# Mutating a two-helix minibinder against a PqqD family protein

The target is a PqqD family protein from Pseudomonadota.

Target sequence: MQYRPNEPDVVSEILDGEAVVIHLQSGTYYSLRDAALDVWQGLAAGWTADDIAACLADDAGVARESVAEPVADFVAQLVAEELVVPYATAGRDAARPFAPRGVFAAPQLQKFTDMQEMLLIDPIHEVTEAGWPIKNPKAE

Starting binder: MRRREEEREQERARRLFEKAQARFEAAIRELIELEEFEEILRRRARSDGELRAWVEYRNQLIARINVYLQLMMFLRRRIERQ

Backbone model:
């Protein structure tokens, strides 16, 4: 089964080895690091959970069996949180979507549920009214 | 034990906040330059497709700026809660 990020309802940004993922409908925020980040990037690139697990196991020099179940469990968590959705197309990127880590620990989904009131409807308008620092760069 | 873990998470959140802020500021500068380019594009566009591509890129950039703001607010909250 192939999955993909649930765009446009789910947005994400990778900052210094951590993905911050936002479900815009639920207002829930998530943090993905290490293997969780790798799985996220792999799914976004069209890789299956099995392909991702095999790659992570090879990178860490461990048996595929020790990686496959933690990865599958994590993908099930992403599905349950509606962060990814089934995708019928078998296409995937040829290039591996994440760098080797050399170690494997079970991916973890860190969830933050008390942030919903912080969602902005029109952030650019809000910034402009609050004193957006650059109105005209020619006036430098 | 608990205090040390909180300190590590707070420090990480501050570092991520600074990176998100840098991306936000860069995106704002890009948007200003892109909007200044609009008049040139209207005079020199070789096709309607070129103008449409500019509009689409501008909308994507604005959406990205919105995400960066949400990230900064989230990360600020992570810093303050710990």
């Amino acid at each position: 089964m192939q999955y993909r990020p649930n765009e446009p309802d789910v947005v994400s940004e990778i900052l210094d080895g951590e993905a911050v993922v936002i479900h815009l409908q639920s207002g829930t925020y998530y943090s993905l690091r290490d293997a969780a980040l790798d799985v996220w990037q792999g799914l976004a690139a069209g890789w299956t959970a099995d392909d991702i697990a095999a790659c992570l196991a090879d990178d860490a020099g461990v048996a595929r069996e020790s990686v496959a179940e933690p990865v599958a469990d994590f993908v099930a968590q992403l599905v349950a949180e509606e962060l990814v959705v089934p995708y019928a197309t078998a296409g995937r990127d040829a290039a591996r979507p994440f760098a080797p880590r050399g170690v494997f620990a079970a991916p973890q989904l860190q969830k933050f549920t008390d942030m919903q009131e912080m969602l902005l409807i029109d952030p650019i308008h809000e910034v402009t009214e609050a004193g957006w620092p650059i109105k005209n760069p020619k006036a430098e | 034990m608990r205090r040390r873990e909180e300190e590590r998470e707070q420090e990480r959140a501050r570092r991520l906040f600074e990176k998100a802020q840098a991306r936000f500021e860069a995106a704002i500068r890009e948007l200003i330059e892109l909007e200044e380019f609009e008049e040139i594009l209207r005079r020199r566009a070789r096709s309607d497709g070129e103008l449409r591509a500019w509009v689409e890129y501008r909308n994507q950039l604005i959406a990205r700026i919105n995400v960066y703001l949400q990230l900064m607010m989230f990360l600020r909250r992570r810093i303050e809660r710990q």

All structures and outcomes here are computed predictions, with no laboratory measurement behind them.

## The target's strands and their surroundings

Round 1 introduces L16I and R29N, both in binder helix 1, and the variant is predicted to be a much weaker binder than the starting design. Binder L16 originally rests against target L15 and E18, while binder R29 only grazes target I134. The variant cannot be placed reliably on the target, so its contacts offer no explanation. The starting design remains the parent.

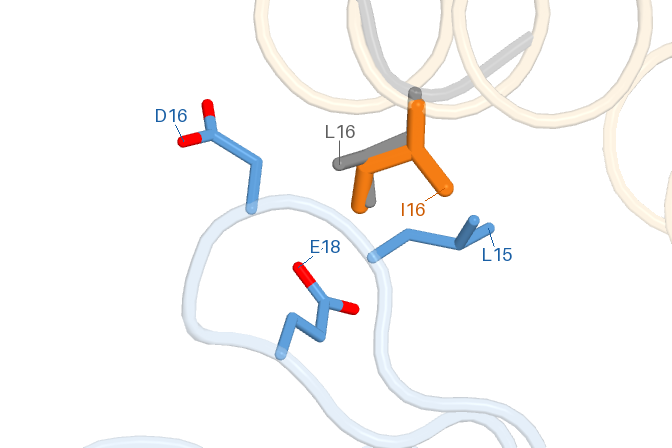
L16I beside target L15, D16 and E18, with the variant laid onto the parent's pose and the old side chain in gray, the new one in orange and target residues in blue. In every panel, a dashed line is a polar contact in that particular model; some don't hold up in repeat predictions, and the text doesn't count them.

In round 2, R23K in helix 1 and Q70M in helix 2 sharply reduce predicted binding and are dropped. Lysine keeps the salt bridge to target E13 and the contact with L15, but loses arginine's hydrogen bond to the I14 backbone. Methionine packs against target L24, L119 and P123, in a region glutamine only brushed. The whole binder shifts, and the two effects cannot be separated here.

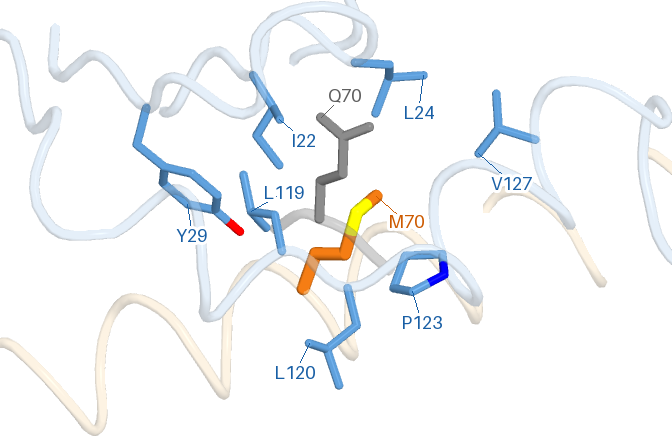
Q70M among target residues including L24, Y29, L119 and P123.

Round 3 tests L71V in helix 2, after which binding is predicted to improve. Leucine touches both E13 and V20 on the target's strands, whereas valine touches only the nonpolar V20. Binder A20 also gains contact with target L15, and binder Q70 with target P123. The shorter side chain probably lets the helices settle closer. This variant becomes the parent.

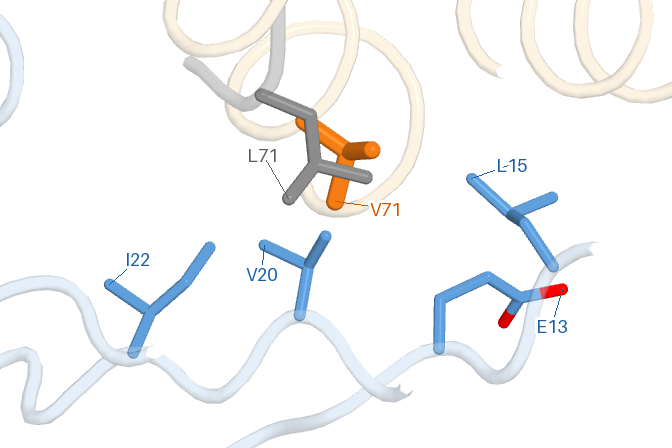
L71V with target E13, L15, V20 and I22.

For round 4, E9D with F74Y, the result is far poorer predicted binding, and the parent stands. The shorter aspartate in helix 1 loses the salt bridge to target R33. In helix 2, tyrosine keeps phenylalanine's contacts with target V20, Y29, F112 and M115, but brings a hydroxyl into a largely nonpolar pocket. Either change could be costly.

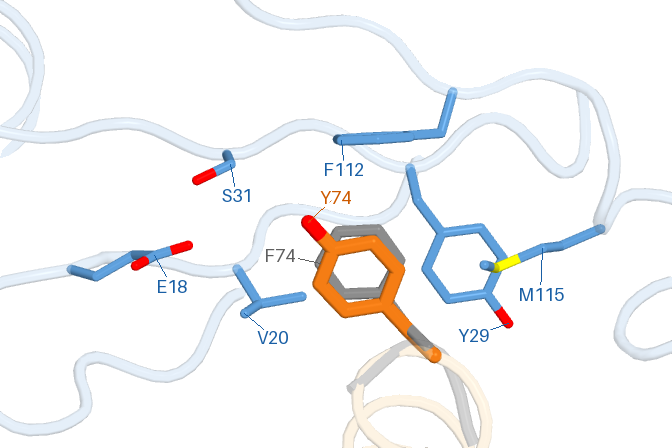
F74Y with target V20, Y29, F112 and M115, the old binder laid onto the new pose.

## Along binder helix 2

Round 5 makes Q70W, which is expected to bind about as well as the parent. Tryptophan gives up a hydrogen bond to target Y29, retains contact with L119 and P123, and adds L24. The extra packing may offset the lost polar bond. The mutation is not carried forward.

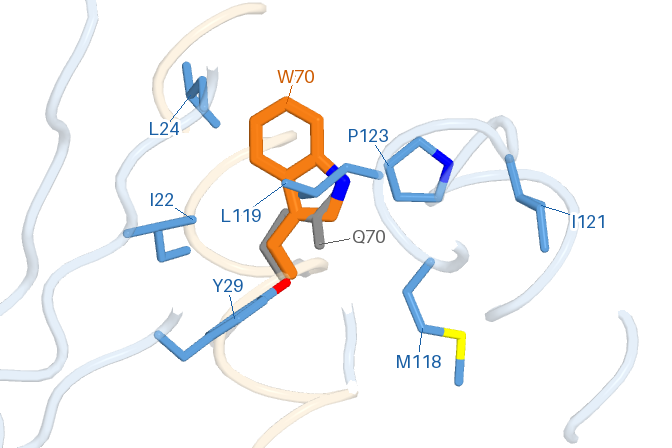
Q70W among target residues including L24, Y29, L119 and P123.

In round 6, R78E greatly reduces predicted binding and is discarded. Binder R78, near the end of helix 2, forms a salt bridge with target E18, and no dependable pose emerges once it is replaced. The charge reversal probably turns attraction into repulsion.

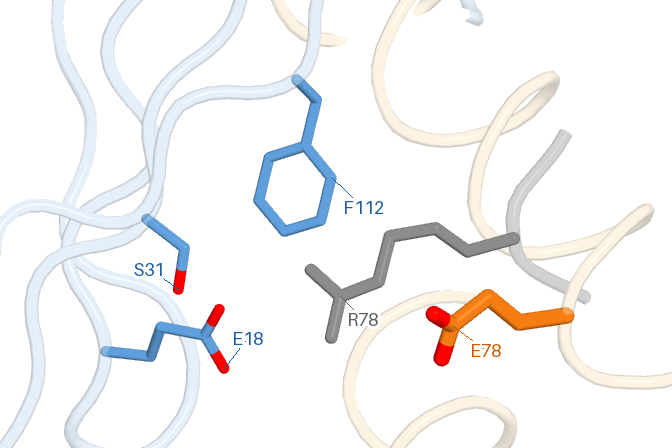
R78E with target E18, S31 and F112.

Round 7 pairs N66R with L69F, and modelled binding improves. Binder N66 hardly reaches target I124, but arginine packs against it and forms a salt bridge with D122. Phenylalanine trades leucine's contacts with target I124 and V127 for I121, keeping P123. Binder F24 now meets target P123, while binder Q70 leaves it and hydrogen-bonds to the target backbone at M118 and I121. The charge pairing and repacking may both contribute, and both mutations enter the parent.

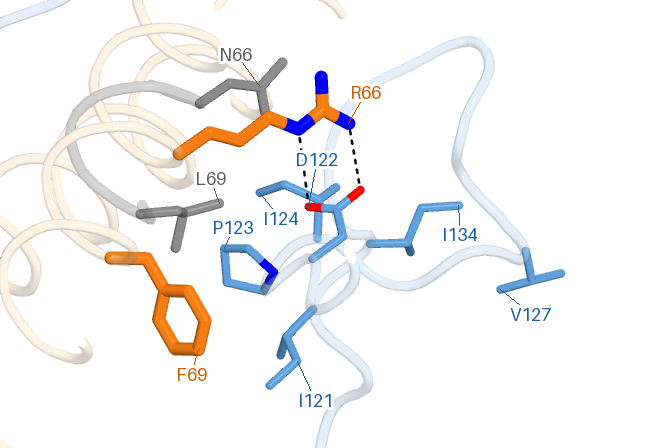
N66R and L69F with target I121, D122, P123, I124 and V127.

Round 8 combines V71Y and M73F, and the outcome is much poorer predicted binding. Tyrosine extends beyond target V20 to L15 and Y29 and hydrogen-bonds to E18, while phenylalanine keeps methionine's contact with target M118. However, the binder moves: its L16 leaves target L15 and E18, and its R23 loses the salt bridge to target E13. Added bulk plausibly displaces the helices, despite some new contacts. Neither mutation is kept.

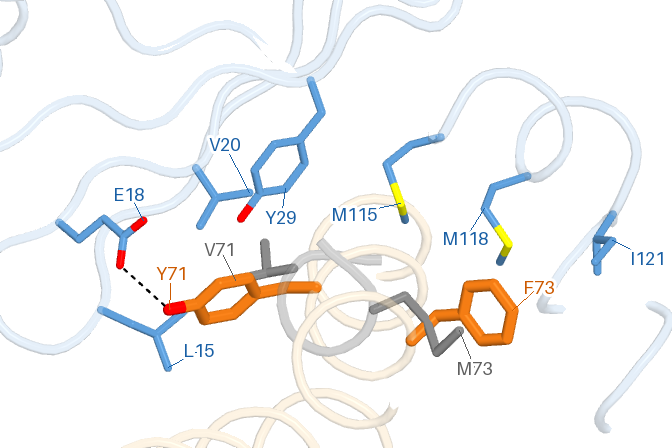
V71Y and M73F with target residues including L15, E18, V20, Y29 and M118.

In round 9, Q70W with R81E gives a far weaker predicted binder, so the parent is retained. Tryptophan gains target I22 and L24 but loses hydrogen bonds to Y29 and the M118 backbone. Binder R81 only skims target F112 and M115, whereas glutamate puts a negative charge near target D114. Binder R77 also switches its salt bridge from target E117 to D114. Repulsion is a reasonable suspect because Q70W alone was neutral, although that test preceded the backbone bonds of round 7.

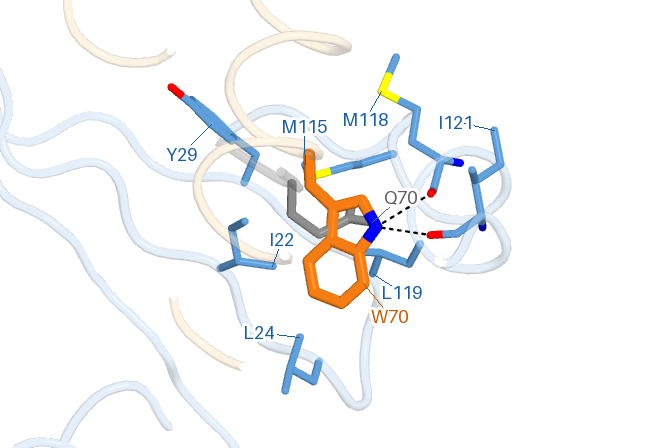
Q70W with target I22, L24, Y29, M118, L119 and I121.

In round 10, L31Y and V71N cut predicted binding severely and are set aside. Binder L31, in helix 1, has no stable target contact in the parent, while binder V71 sits against target V20. The variant has no trustworthy pose. A polar amide may suit that nonpolar site poorly, but the tyrosine cannot be excluded as a cause.

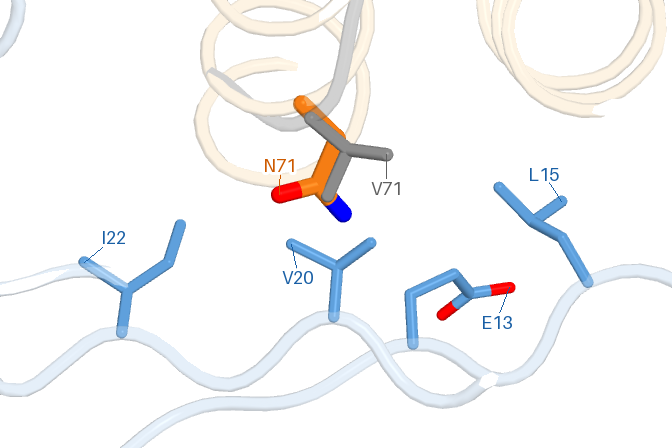
V71N near target E13, L15, V20 and I22, with the variant laid onto the parent's pose.

## Binder helix 1 and its neighbors

Round 11 tests F24Y, after which predicted binding is essentially unchanged. Both rings lie against target P123, and the added hydroxyl finds no partner on the target. The parent keeps phenylalanine.

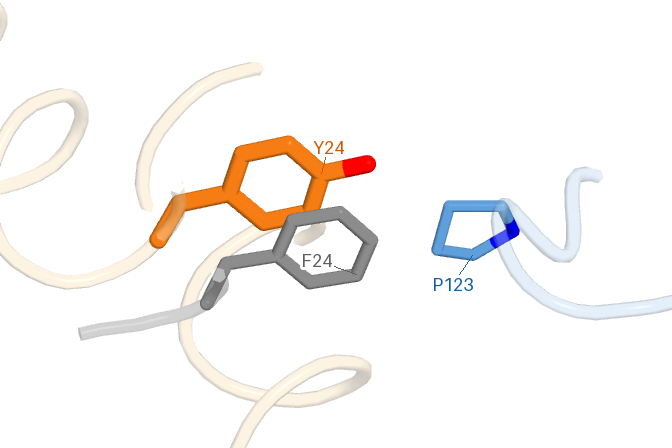
F24Y beside target P123.

For round 12, R12K with K19Y, the prediction is much poorer binding. In the parent, binder R12 forms a salt bridge with target E18 and lies against the like-charged R33, while binder K19 contacts target D16. The variant's placement is too uncertain to interpret. Shortening one basic side chain and removing another may weaken the match to these acidic residues. Both mutations are dropped.

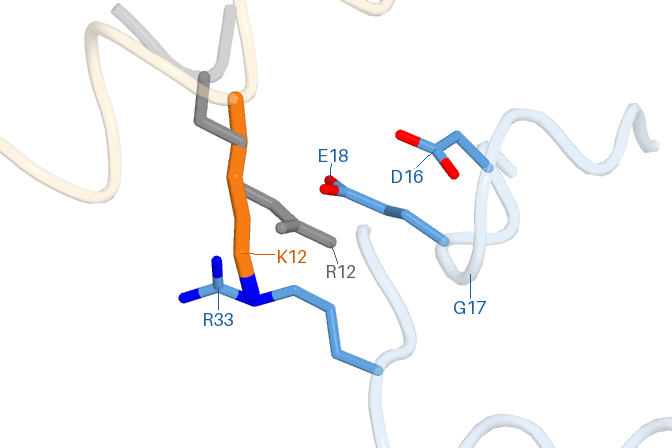
R12K near target D16, G17, E18 and R33, with the variant laid onto the parent's pose.

Round 13 introduces R23Y and R78K, and this variant is predicted to bind far more weakly. Binder R23 normally engages target E13, L15 and the I14 backbone, and binder R78 engages target E18 and F112. No reliable complex is obtained. Tyrosine cannot form a salt bridge and lysine has less reach than arginine, so either site could be responsible. The parent is unchanged.

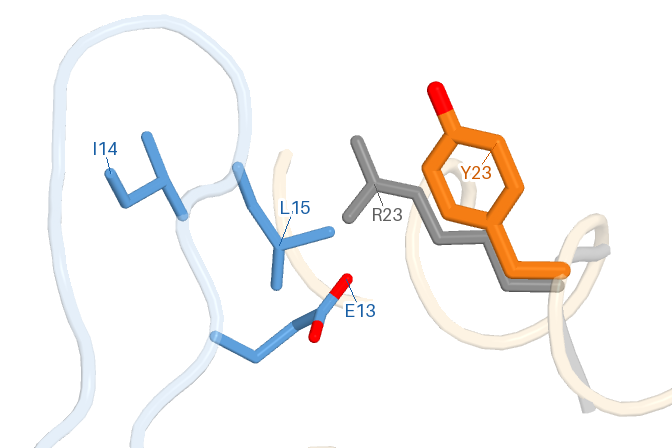
R23Y near target E13, I14 and L15, with the variant laid onto the parent's pose.

In round 14, A13L in helix 1 and Y68H in helix 2 boost predicted binding. Binder position 13 makes no consistent target contact with either side chain. Binder Y68 simply packs against target E13, whereas histidine also hydrogen-bonds to it. Binder K19 gains a salt bridge with target D16 and contact with L15. The new polar bonds offer a plausible explanation, though an indirect effect of leucine is possible. Both mutations join the parent.

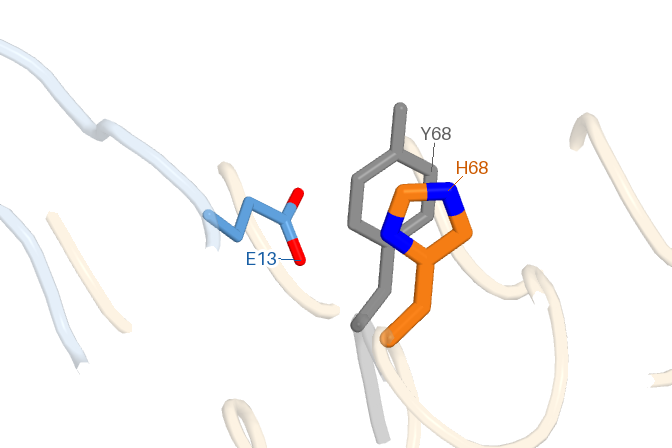
Y68H beside target E13.

Round 15 combines F24Y with Q82L, and computed binding stays about level. This time tyrosine hydrogen-bonds to the backbone of target P123 and packs against P133, and binder I65 gains contact with target P123. The binder's terminal residue 82 stays clear of the target before and after. The new contacts bring no evident benefit, and neither mutation is adopted.

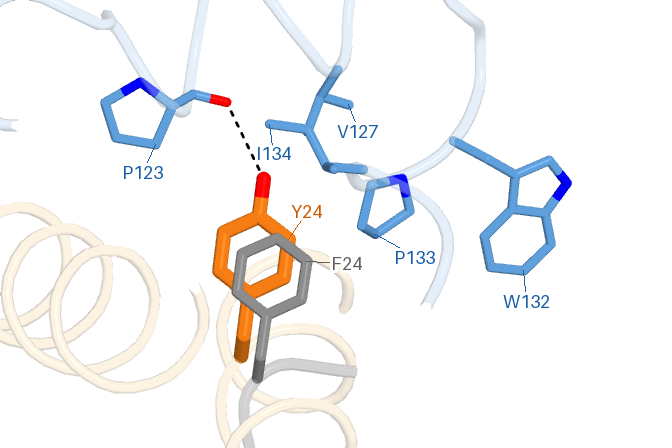
F24Y with target P123, V127, W132, P133 and I134.

## Around target V11, E13 and V20

Round 16 tries Q70W with V71L, and the outcome is poorer predicted binding. Tryptophan again exchanges hydrogen bonds to target Y29 and the M118 backbone for packing on I22 and L24 and a bond to the I121 backbone. Leucine spreads from target V20 onto E13 and L15, and binder H68 loses its hydrogen bond to target E13. Crowding at position 71 would agree with round 3, although tryptophan may share the cost. The parent stands.

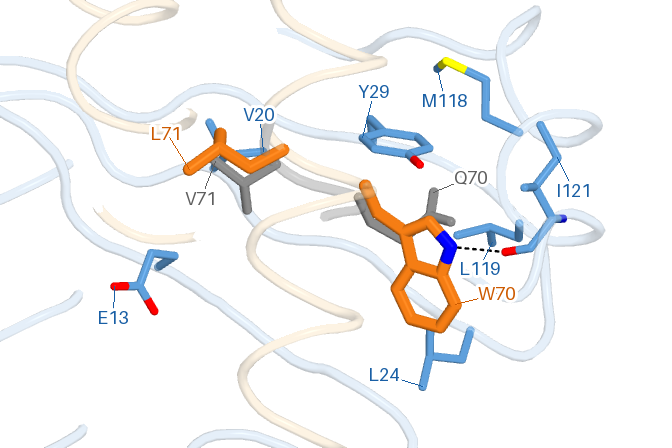
Q70W and V71L with target residues including E13, V20, L24, Y29 and L119.

Round 17 tests R23K alone, giving a binder predicted to be about as effective as the parent. Lysine retains contact with target L15 but loses both the E13 salt bridge and the I14 backbone bond. The contacts do not explain this tolerance. It points toward Q70M, or the combination, as the problem in round 2, though the parent has since changed. Arginine is retained.

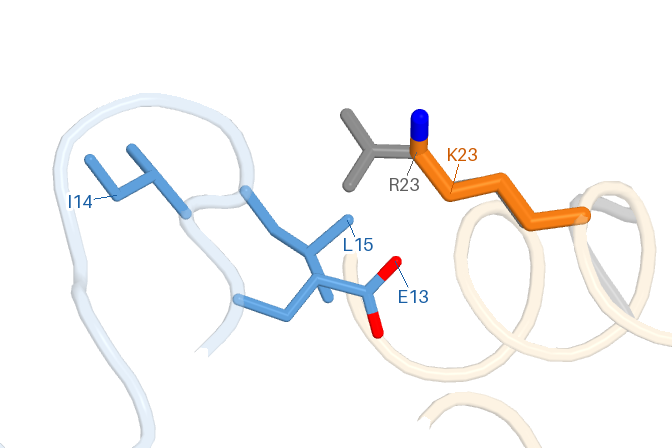
R23K with target E13, I14 and L15.

In round 18, I62A and V67R in helix 2 reduce predicted binding and are not kept. Alanine scarcely reaches target I124, against which isoleucine packed. Arginine maintains valine's contact with target V11 but places a charge beside a nonpolar residue, with no salt bridge to compensate. Either change may account for the decline.

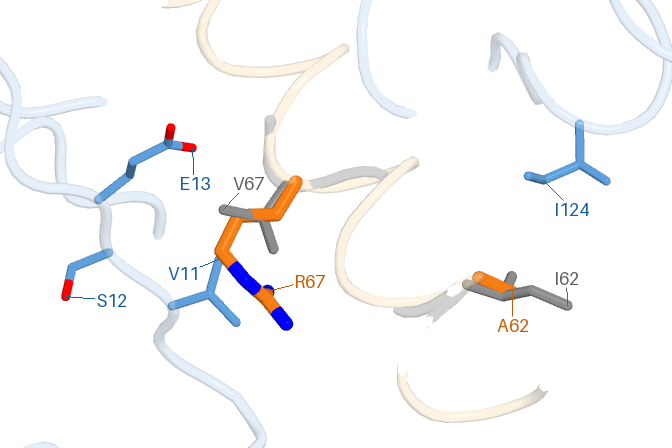
I62A and V67R with target V11, S12, E13 and I124.

Round 19 pairs I62L with L75Y in helix 2, after which predicted binding is about the same. Leucine at binder position 62 loses steady contact with target I124. Binder L75 only brushes target L15, whereas tyrosine packs against target E18 and V20 and hydrogen-bonds to E18. Binder L16 meanwhile loses target E18, and binder K19 loses target L15. Gains and losses may cancel, and the parent is retained.

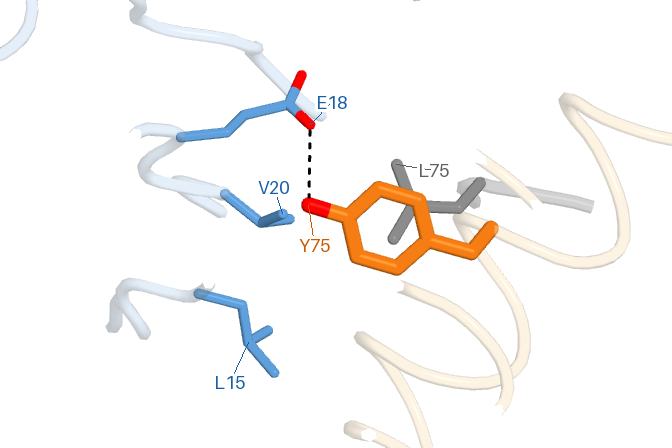
L75Y with target L15, E18 and V20.

## The interface as a whole

The best design is the round 14 variant, carrying A13L, N66R, Y68H, L69F and L71V. Its interface is modelled with confidence, and it is predicted to bind far better than the starting design.

Final binder: MRRREEEREQERLRRLFEKAQARFEAAIRELIELEEFEEILRRRARSDGELRAWVEYRNQLIARIRVHFQVMMFLRRRIERQ

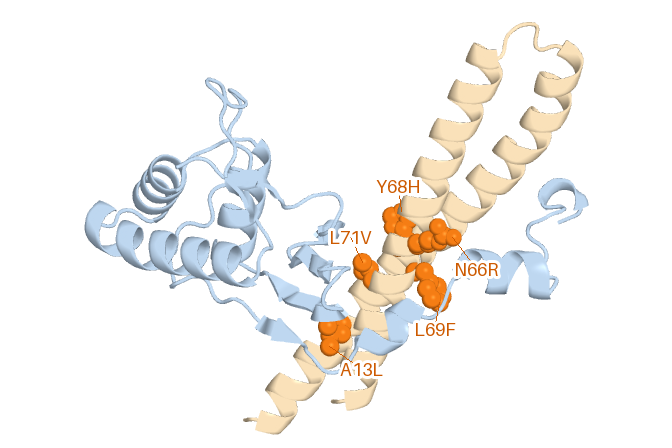
The final complex, with the target in pale blue, the binder in pale orange and side chains that differ from the start as orange spheres.

The predictions favor a closely fitted nonpolar core on binder helix 2. The clearest preference is at position 71, where a small valine against target V20 outperforms leucine, and variants containing tyrosine or asparagine fare badly. The best design also places F74 in the pocket of target V20, Y29, F112 and M115, M73 against target M118, F69 against target I121 and P123, and V67 against target V11. None of these was changed on its own, so their individual importance is less certain.

Around that core, the predictions favor basic or hydrogen-bonding side chains facing the target's acidic residues. Binder R78 paired with target E18 has the most direct support. Binder R12 also meets target E18, K19 meets D16, R66 meets D122, R77 meets E117, R81 meets D114, and H68 and R23 meet E13. Binder E9 supplies the opposite pairing with target R33. Binder Q70 hydrogen-bonds to target Y29 and the M118 backbone, and replacing it never improves predicted binding. Tyrosine at binder position 24 and lysine at 23 are tolerated.

The predictions argue against an acidic residue at binder position 78 and probably 81, against extra bulk or polarity at 71, and against adding contacts at the expense of the overall fit.